Mutating a nanobody against a MoaF-like protein

The target was a MoaF-like domain-containing protein from Bacteroidota: MKKVIFIIMILTTIISCKNQNESKDELTEMEKGRPKETVSLSGKSFEYNYGDYVYEVNFKSETTLHWKCVKGNEKGREADETYSKQKLNNYTLFISWVEEDGLGVSQVINLKNNTVNTFLKIGKEIIPIAGTIHELQKLDE

The starting binder was a nanobody (VHH): QVQLVESGGGLVQAEGSLRLSCLVSGDSFNPIFMGWYRQAPGKQREFVARINGNGNIEYADSVRGRFTISKDNSKKTLYLQMGSLQPEDTAVYYCRLFDGRDYWGQGTQVTVSS

Structure prediction before any mutation:
């Protein structure tokens, strides 16, 4: 009972805060005369380079991503994930998902410094890994 | 499929040294991380040392400064150099490899006598 009530109250609070923030953001944009610049991952692909282990991550939408291992022991493995994110600032995002086998992934990506810091949750253990992140450009002539 | 085989354990006097080896067979030597864990009689298995794919290394506080983890990619081998050994380091030591799947070796006994 407390768990269900707690979850409902959190969701309601988040929605209310978003509505208030949207109203303030509209006023700010009108005052400046420019659209608000927002960093978005949706529609972009990135290389996550952890050294011996490299992934390509395509953020398909605001809530879904596709990852593929391109270097390392699981090269060729790939999956779709449903992810959540928190914007920490205009260049820093806190992202998390849980994979089919229960592996938890939580990471902070910094697009200004091109870093990724990840915690892997495996049962009761939390394993830190770190690397670099770079946006992939579409190949063209 | 990955197999891990530990070696190098044995009986050693306090303040002595040992080097443990973990030979990896199969295609899994470029993992997300590899590490050493240990289990003393009557205790839960505990983390000792870890190295990840970008070379970052972590140690348990109880072994920091005394133990060194390293790997040799050409020999597909993970090492644990253990120095200044104490009786409380007595345990079965296990090699671990994680590449999205979890692999453990059979363990090697380390016994430190006073």
């Amino acid at each position: 009972m407390k768990k269900v009530i707690f979850i409902i109250m959190i969701l309601t609070t988040i929605i209310s805060c978003k509505n208030q923030n949207e109203s303030k953001d509209e006023l700010t944009e009108m005052e400046k005369g420019r659209p608000k610049e927002t960093v978005s991952l949706s529609g972009k692909s990135f290389e996550y380079n952890y050294g011996d282990y490299v992934y390509e991550v395509n953020f398909k939408s605001e809530t879904t991503l596709h990852w593929k291992c391109v270097k390392g022991n699981e090269k060729g493995r790939e999956a779709d994930e449903t992810y959540s994110k928190q914007k920490l600032n205009n260049y820093t995002l806190f992202i998390s998902w849980v994979e089919e086998d229960g592996l938890g992934v939580s990471q902070v990506i910094n697009l200004k410094n091109n870093t990724v810091n990840t915690f892997l949750k495996i049962g009761k253990e939390i394993i830190p890994i770190a690397g670099t992140i770079h946006e992939l450009q579409k190949l063209d002539e | 499929q990955v197999q891990l085989v530990e070696s190098g354990g044995g009986l050693v006097q306090a303040e002595g040294s040992l080097r443990l080896s973990c030979l990896v067979s199969g295609d899994s030597f470029n993992p997300i991380f590899m590490g050493w864990y240990r289990q003393a009689p009557g205790k839960q298995r505990e983390f000792v040392a870890r190295i990840n794919g970008n070379g970052n290394i972590e140690y348990a506080d109880s072994v920091r400064g005394r133990f060194t983890i390293s790997k040799d990619n050409s020999k597909k081998t993970l090492y644990l150099q253990m120095g200044s050994l104490q009786p409380e380091d007595t345990a079965v030591y296990y090699c671990r490899l994680f590449d999205g799947r979890d692999y453990w070796g059979q363990g090697t006994q380390v016994t430190v006598s006073s």

Residues are numbered sequentially along each chain, not by an antibody scheme. All structures and effects on binding were computed, so they are plausible estimates rather than measurements.

The site combined nonpolar strand residues (L103, I122, I127, I129), the acidic E125, and loops spanning Y50 to Y53 and G72 to E74. The binder laid I32, F33 and F98 on the nonpolar surface and met target E125 with Y37, R50 and R96, while its S28, N30, N54 and D99 reached the loops. Each design was made from the best one so far, called the parent.

With D99F in CDR3, predicted binding held steady. The aspartate had hydrogen bonded to target N73 and, through its backbone, to target Y53, whereas phenylalanine packed against target N73 and E74. The binder shifted, and its N54 lost a hydrogen bond to target A130. New packing may have offset the lost bonds. The parent was retained.

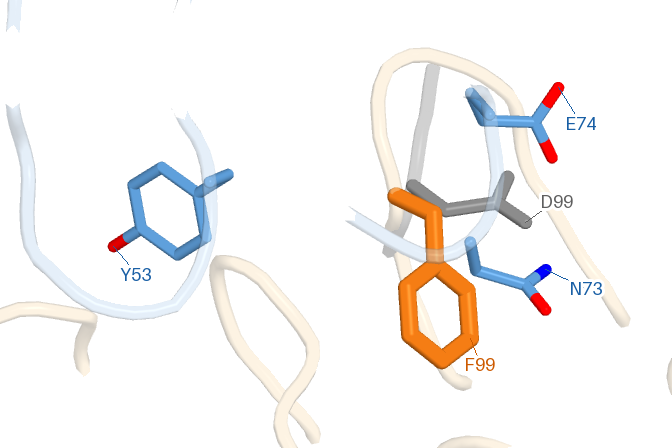
D99F beside target Y53, N73 and E74, with the old side chain in gray, the new one in orange and target residues in blue. The close-ups each come from a single predicted structure, whose polar contacts are dashed; some don't hold up in repeat predictions, and the text doesn't count them.

The variant with F33G in CDR1 and G53E in CDR2 seemed, in the prediction, to bind far less strongly than the parent. Binder F33 had covered target I122 and I127, and binder G53 had grazed target Y50, G51 and D52. The variant could not be placed reliably. Removing the ring may have left a gap, or glutamate may have crowded an acidic loop.

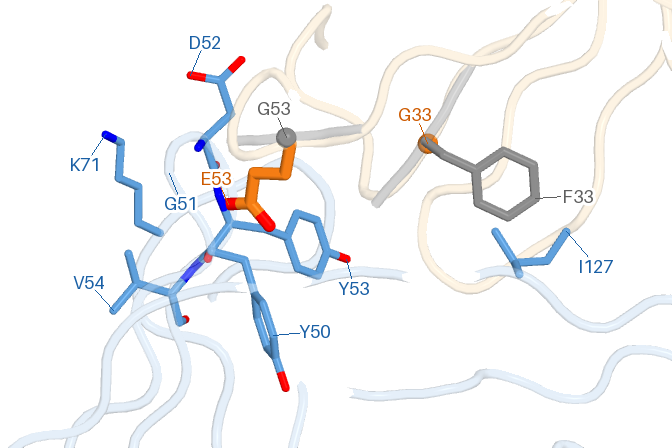
G53E and F33G laid onto the parent's pose, near target Y50 to V54, K71 and I127.

Introducing G53E and D99N was predicted to lower binding, and left the binder's position uncertain. Asparagine preserved the shape of binder D99 beside target N73 but removed its charge. Since that position had tolerated phenylalanine, the glutamate near target D52 was the likelier cause, though neither mutation was tested alone.

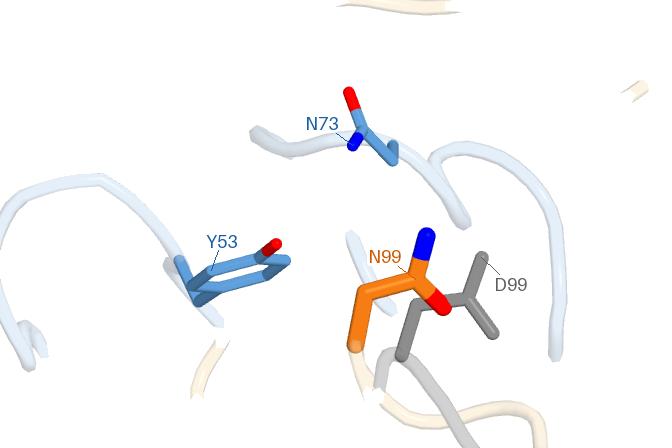
D99N with target Y53 and N73.

With R50Q, N54F and N56Y in CDR2, modelled binding weakened sharply. Binder R50 had formed a salt bridge with target E125, binder N54 had hydrogen bonded to the target backbone at Y50 and A130, and binder N56 had made no lasting contact. No dependable complex emerged. Lost charge, or bulky rings replacing small amides, could have been responsible.

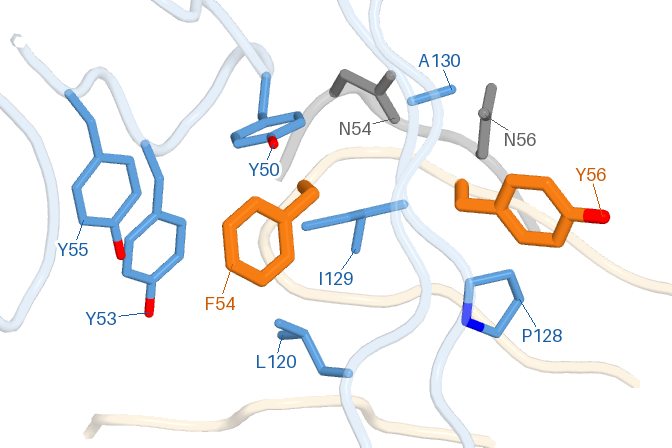
N54F and N56Y among target residues including Y50, Y53, P128, I129 and A130.

The R96I variant appeared, as modelled, to bind much less strongly than the parent. This CDR3 arginine had formed a salt bridge with target E125, which a short, uncharged isoleucine cannot do. The mutation alone left the binder without a clear placement, suggesting that the charge pair anchored the interface.

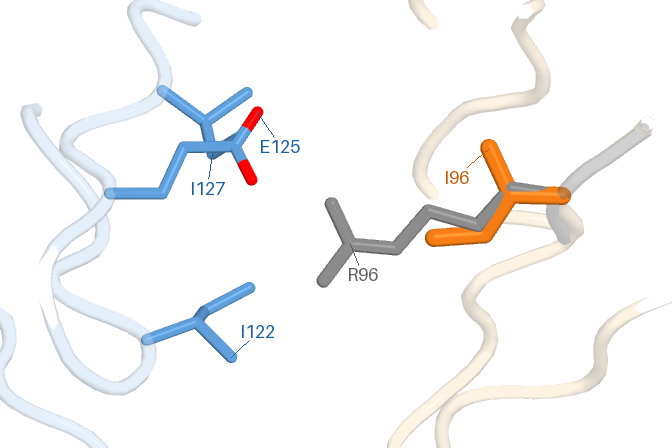
R96I laid onto the parent's pose, with target I122, E125 and I127.

Introducing F98Y in CDR3 raised predicted binding, and this design became the parent. Phenylalanine had rested against target L103 and I122, while tyrosine kept only the I122 contact. The ring had gained a polar hydroxyl, but the contacts did not explain the improvement.

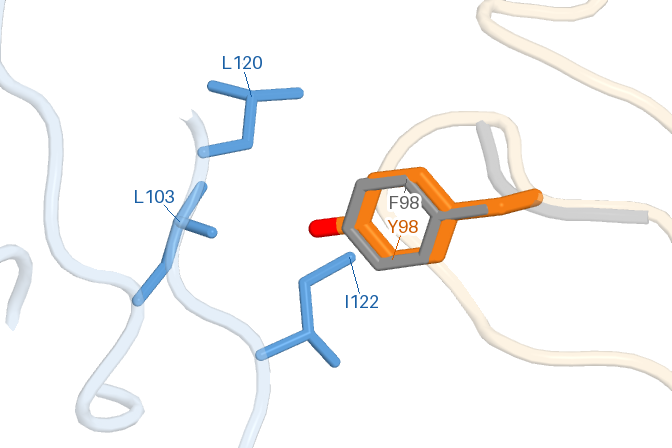
F98Y with target L103, L120 and I122.

With I32H in CDR1 and R96Y in CDR3, predicted binding fell steeply, and the complex was poorly defined. Binder I32 had packed against target Y53, a role that the more polar histidine may have filled badly. Tyrosine at 96 also removed the charge facing target E125, which, judging by R96I, could have been enough.

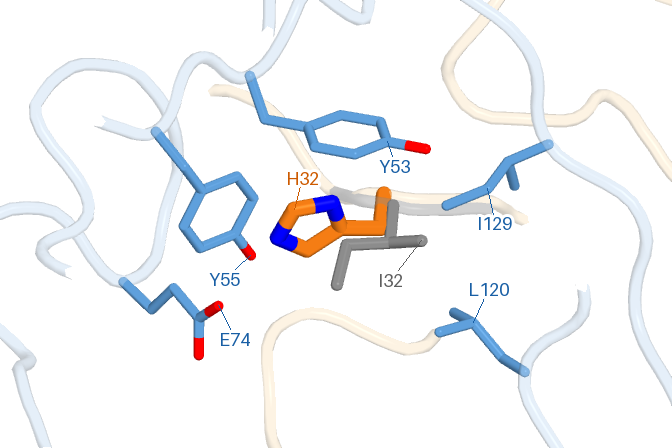
I32H laid onto the parent's pose, near target Y53, Y55, E74, L120 and I129.

The variant with F33W in CDR1 and D102M in CDR3 was expected to bind far less strongly than the parent. Binder F33 had lain on target I122 and I127, while binder D102 had only brushed I122. Tryptophan may have been too large for this spot, but without a trustworthy placement or separate tests the cause remained open.

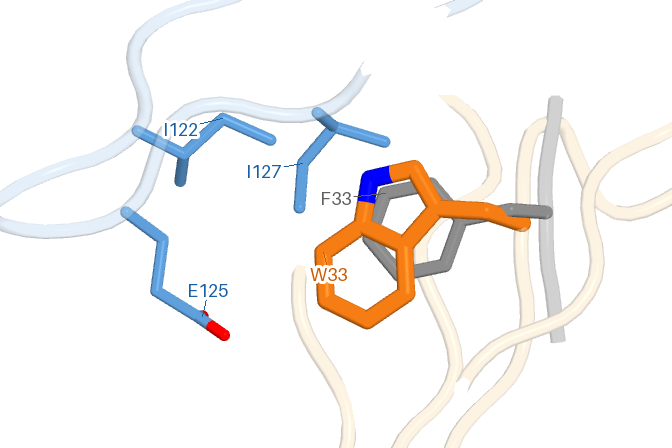
F33W with target I122, E125 and I127.

Introducing F33M in CDR1 and G100N in CDR3 lowered computed binding. Methionine kept the contact with target I127 but lost I122. Asparagine, replacing a glycine that had hardly reached the target, hydrogen bonded to target Y55 and, through its backbone, R77, and packed against Y55 and E74. Although other contacts appeared too, binder F29 and N30 lost their backbone hydrogen bonds to target N73. The gains apparently did not repay the losses.

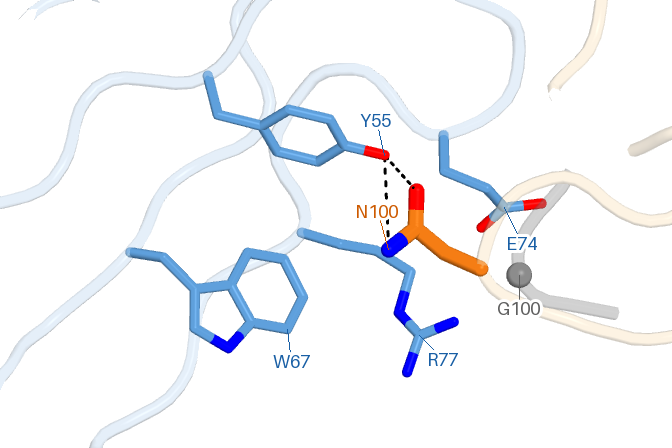
G100N with target Y55, W67, E74 and R77.

With N54Y in CDR2, predicted binding weakened. Tyrosine preserved the asparagine's hydrogen bond to the backbone of target A130, added another to that of target Y50, and packed against both residues and I129. However, binder F29 and N30 again lost backbone bonds to target N73, even as N30 gained one to target Y53. A closer fit in CDR2 may have come at the expense of CDR1.

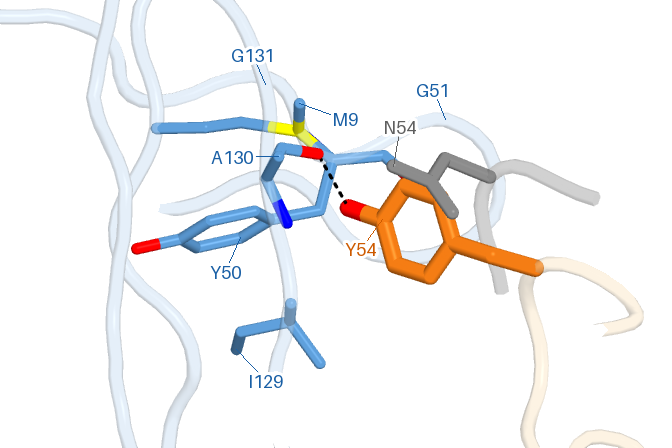
N54Y among target residues including Y50, G51, I129 and A130.

The variant with G53D and G100L seemed, by computation, to bind much less strongly than the parent, and had no settled position. Both glycines had lain near acidic groups, binder G53 by target D52 and binder G100 by target E74 and D101. Aspartate may have been repelled, and either new side chain could have restricted a loop that needed glycine's flexibility.

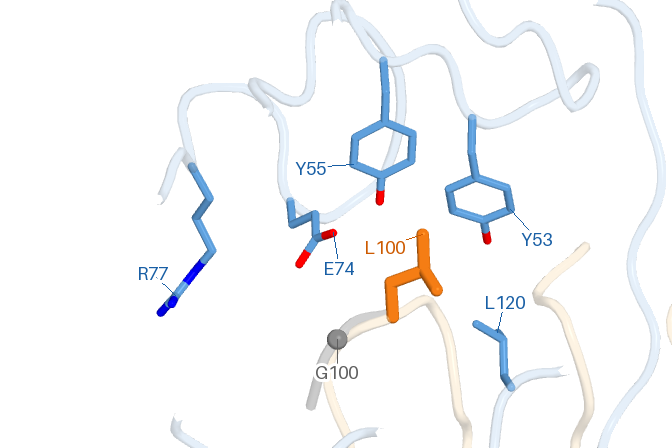
G100L with target Y53, Y55, E74, R77 and L120.

Introducing L97T, Y98Q and G100R in CDR3 greatly lowered predicted binding. Binder L97 and G100 had touched the target only lightly, whereas binder Y98 had packed against target I122. The new contacts could not be assigned with confidence. Exchanging a ring for polar glutamine over a nonpolar surface was one plausible cause, and the bulk of arginine another.

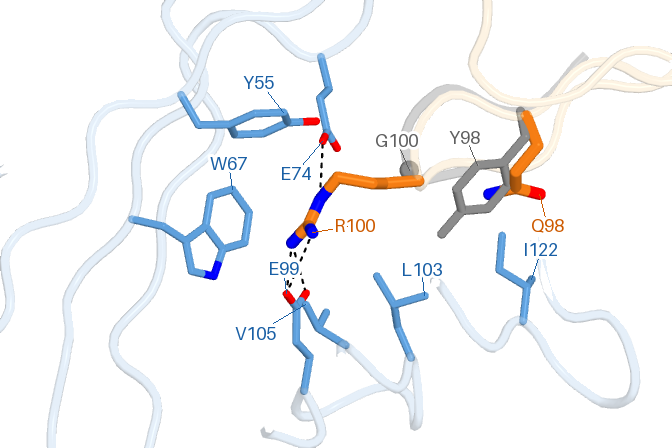
G100R and Y98Q among target residues including Y55, E74, L103 and I122.

With P31S in CDR1 and Y98F and D99S in CDR3, predicted binding improved, and all three were carried forward. Binder residue 31 stayed marginal, while the restored phenylalanine reached target L103 and L120 as well as I122. Binder D99 had by now only leaned on target N73, but serine hydrogen bonded to both N73 and E74. A neutral hydroxyl probably suited that acidic neighbor better, though no single mutation could be credited. The gain came despite losses elsewhere, including the salt bridge from binder R50 to target E125 and the bond from binder F29 to target N73.

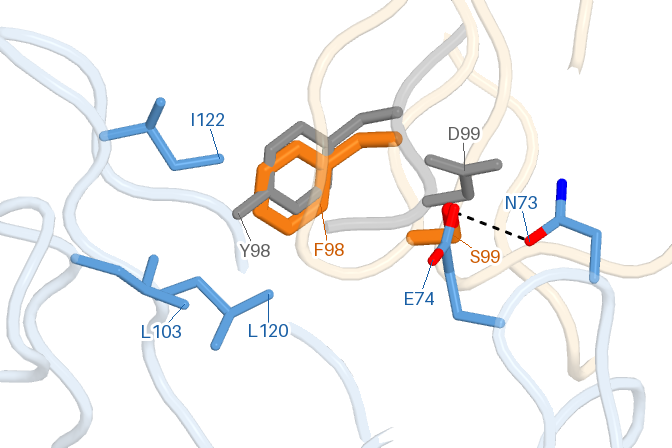
D99S and Y98F with target N73, E74, L103, L120 and I122.

The variant with G53T, F98V and G100N was predicted to bind far less strongly than the parent, and gave no convincing complex. Binder G53 had been bonded backbone to backbone with target D52, a close approach that branched threonine may have obstructed. Valine was probably too small to cover target L103, L120 and I122 as F98 had. Binder G100 had merely skirted target R77 and D101.

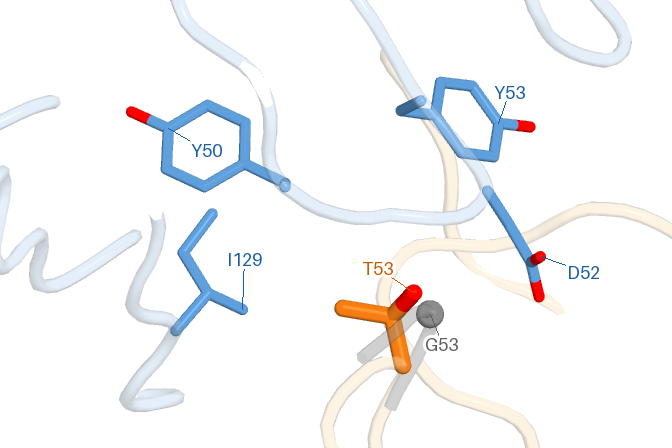
G53T with target Y50, D52, Y53 and I129.

Introducing R101K in CDR3 raised modelled binding, giving a new parent. Arginine had formed a salt bridge with target E74 but had also sat near the positive charge of target R77. Lysine made only glancing contact with either. Relief of that repulsion may have outweighed the lost bridge.

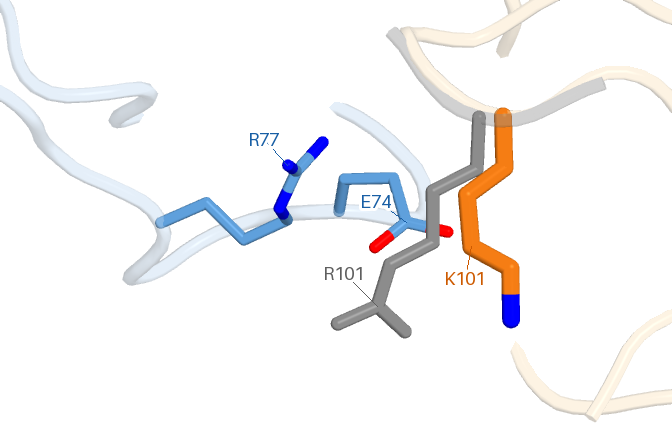
R101K with target E74 and R77.

With N30Q in CDR1 and S99K in CDR3, predicted binding weakened greatly, and the binder's placement became unreliable. Binder N30 had packed against target D52 and G72, with its backbone bonded to target N73, and binder S99 had bonded to target Y53 and N73. Longer side chains may have disrupted this close network.

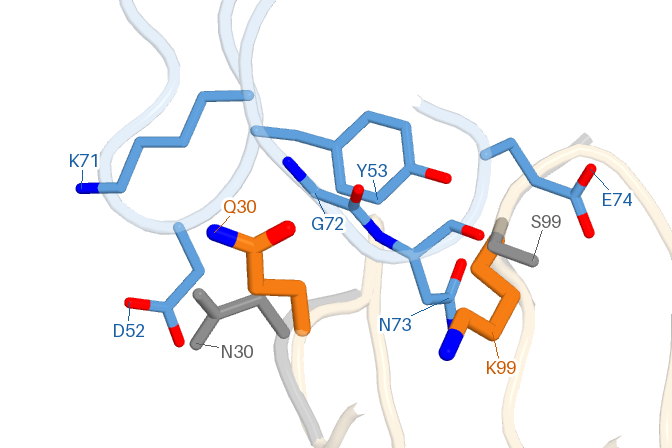
N30Q and S99K laid onto the parent's pose, near target D52, Y53 and K71 to E74.

The variant with F29L in CDR1 and N52Y in CDR2 seemed, as modelled, to bind more strongly than the parent, and was kept. Binder residue 29 made no persistent contact before or after. Tyrosine at 52 retained the hydrogen bond to the backbone of target P128 and added packing across I127, P128 and I129. Binder R50 regained its salt bridge with target E125, while binder S28 stopped packing against target N73. Burial of nonpolar surface was the likely benefit, though F29L may have contributed indirectly.

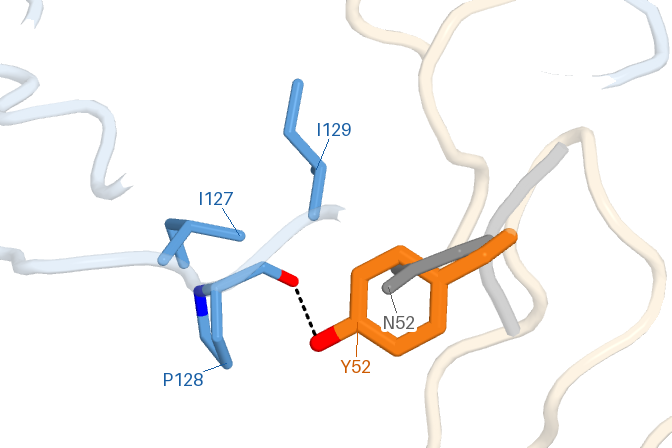
N52Y with target I127, P128 and I129.

This design was the best overall, with predicted binding far above that of the start and a confidently modelled interface. It carried F29L, P31S, N52Y, D99S and R101K: QVQLVESGGGLVQAEGSLRLSCLVSGDSLNSIFMGWYRQAPGKQREFVARIYGNGNIEYADSVRGRFTISKDNSKKTLYLQMGSLQPEDTAVYYCRLFSGKDYWGQGTQVTVSS

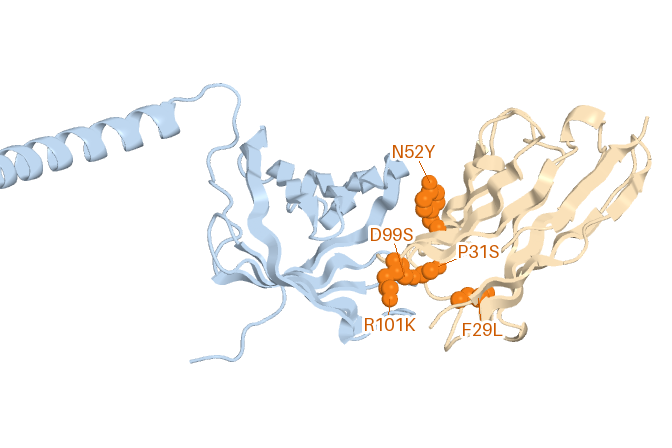
The whole final complex, with the target in pale blue, the binder in pale orange and side chains that differ from the start as orange spheres.

The predictions favored a binder that covered the target's nonpolar strands, with I32 on target I129 and the nearby Y53 and Y55, F33 on I122 and I127, and Y52 along I127 to I129. Binder position 98 did best with an aromatic ring, either phenylalanine or tyrosine. Target E125 called for binder R96, supported by Y37 and the less constant bridge from R50, while target D52 paired with binder K71.

Against the target's loops, the predictions favored compact binder residues that allowed close hydrogen bonding (N30, G53, N54 and S99), along with glycine at 100 and lysine rather than arginine at 101. They argued most directly against removing R96 or placing tyrosine at 54. Every design that replaced binder F33, G53 or G100 also fared worse, although those mutations always came with others. Added contacts were no guarantee of better predicted binding, particularly when CDR1 lost its backbone-to-backbone bond with target N73.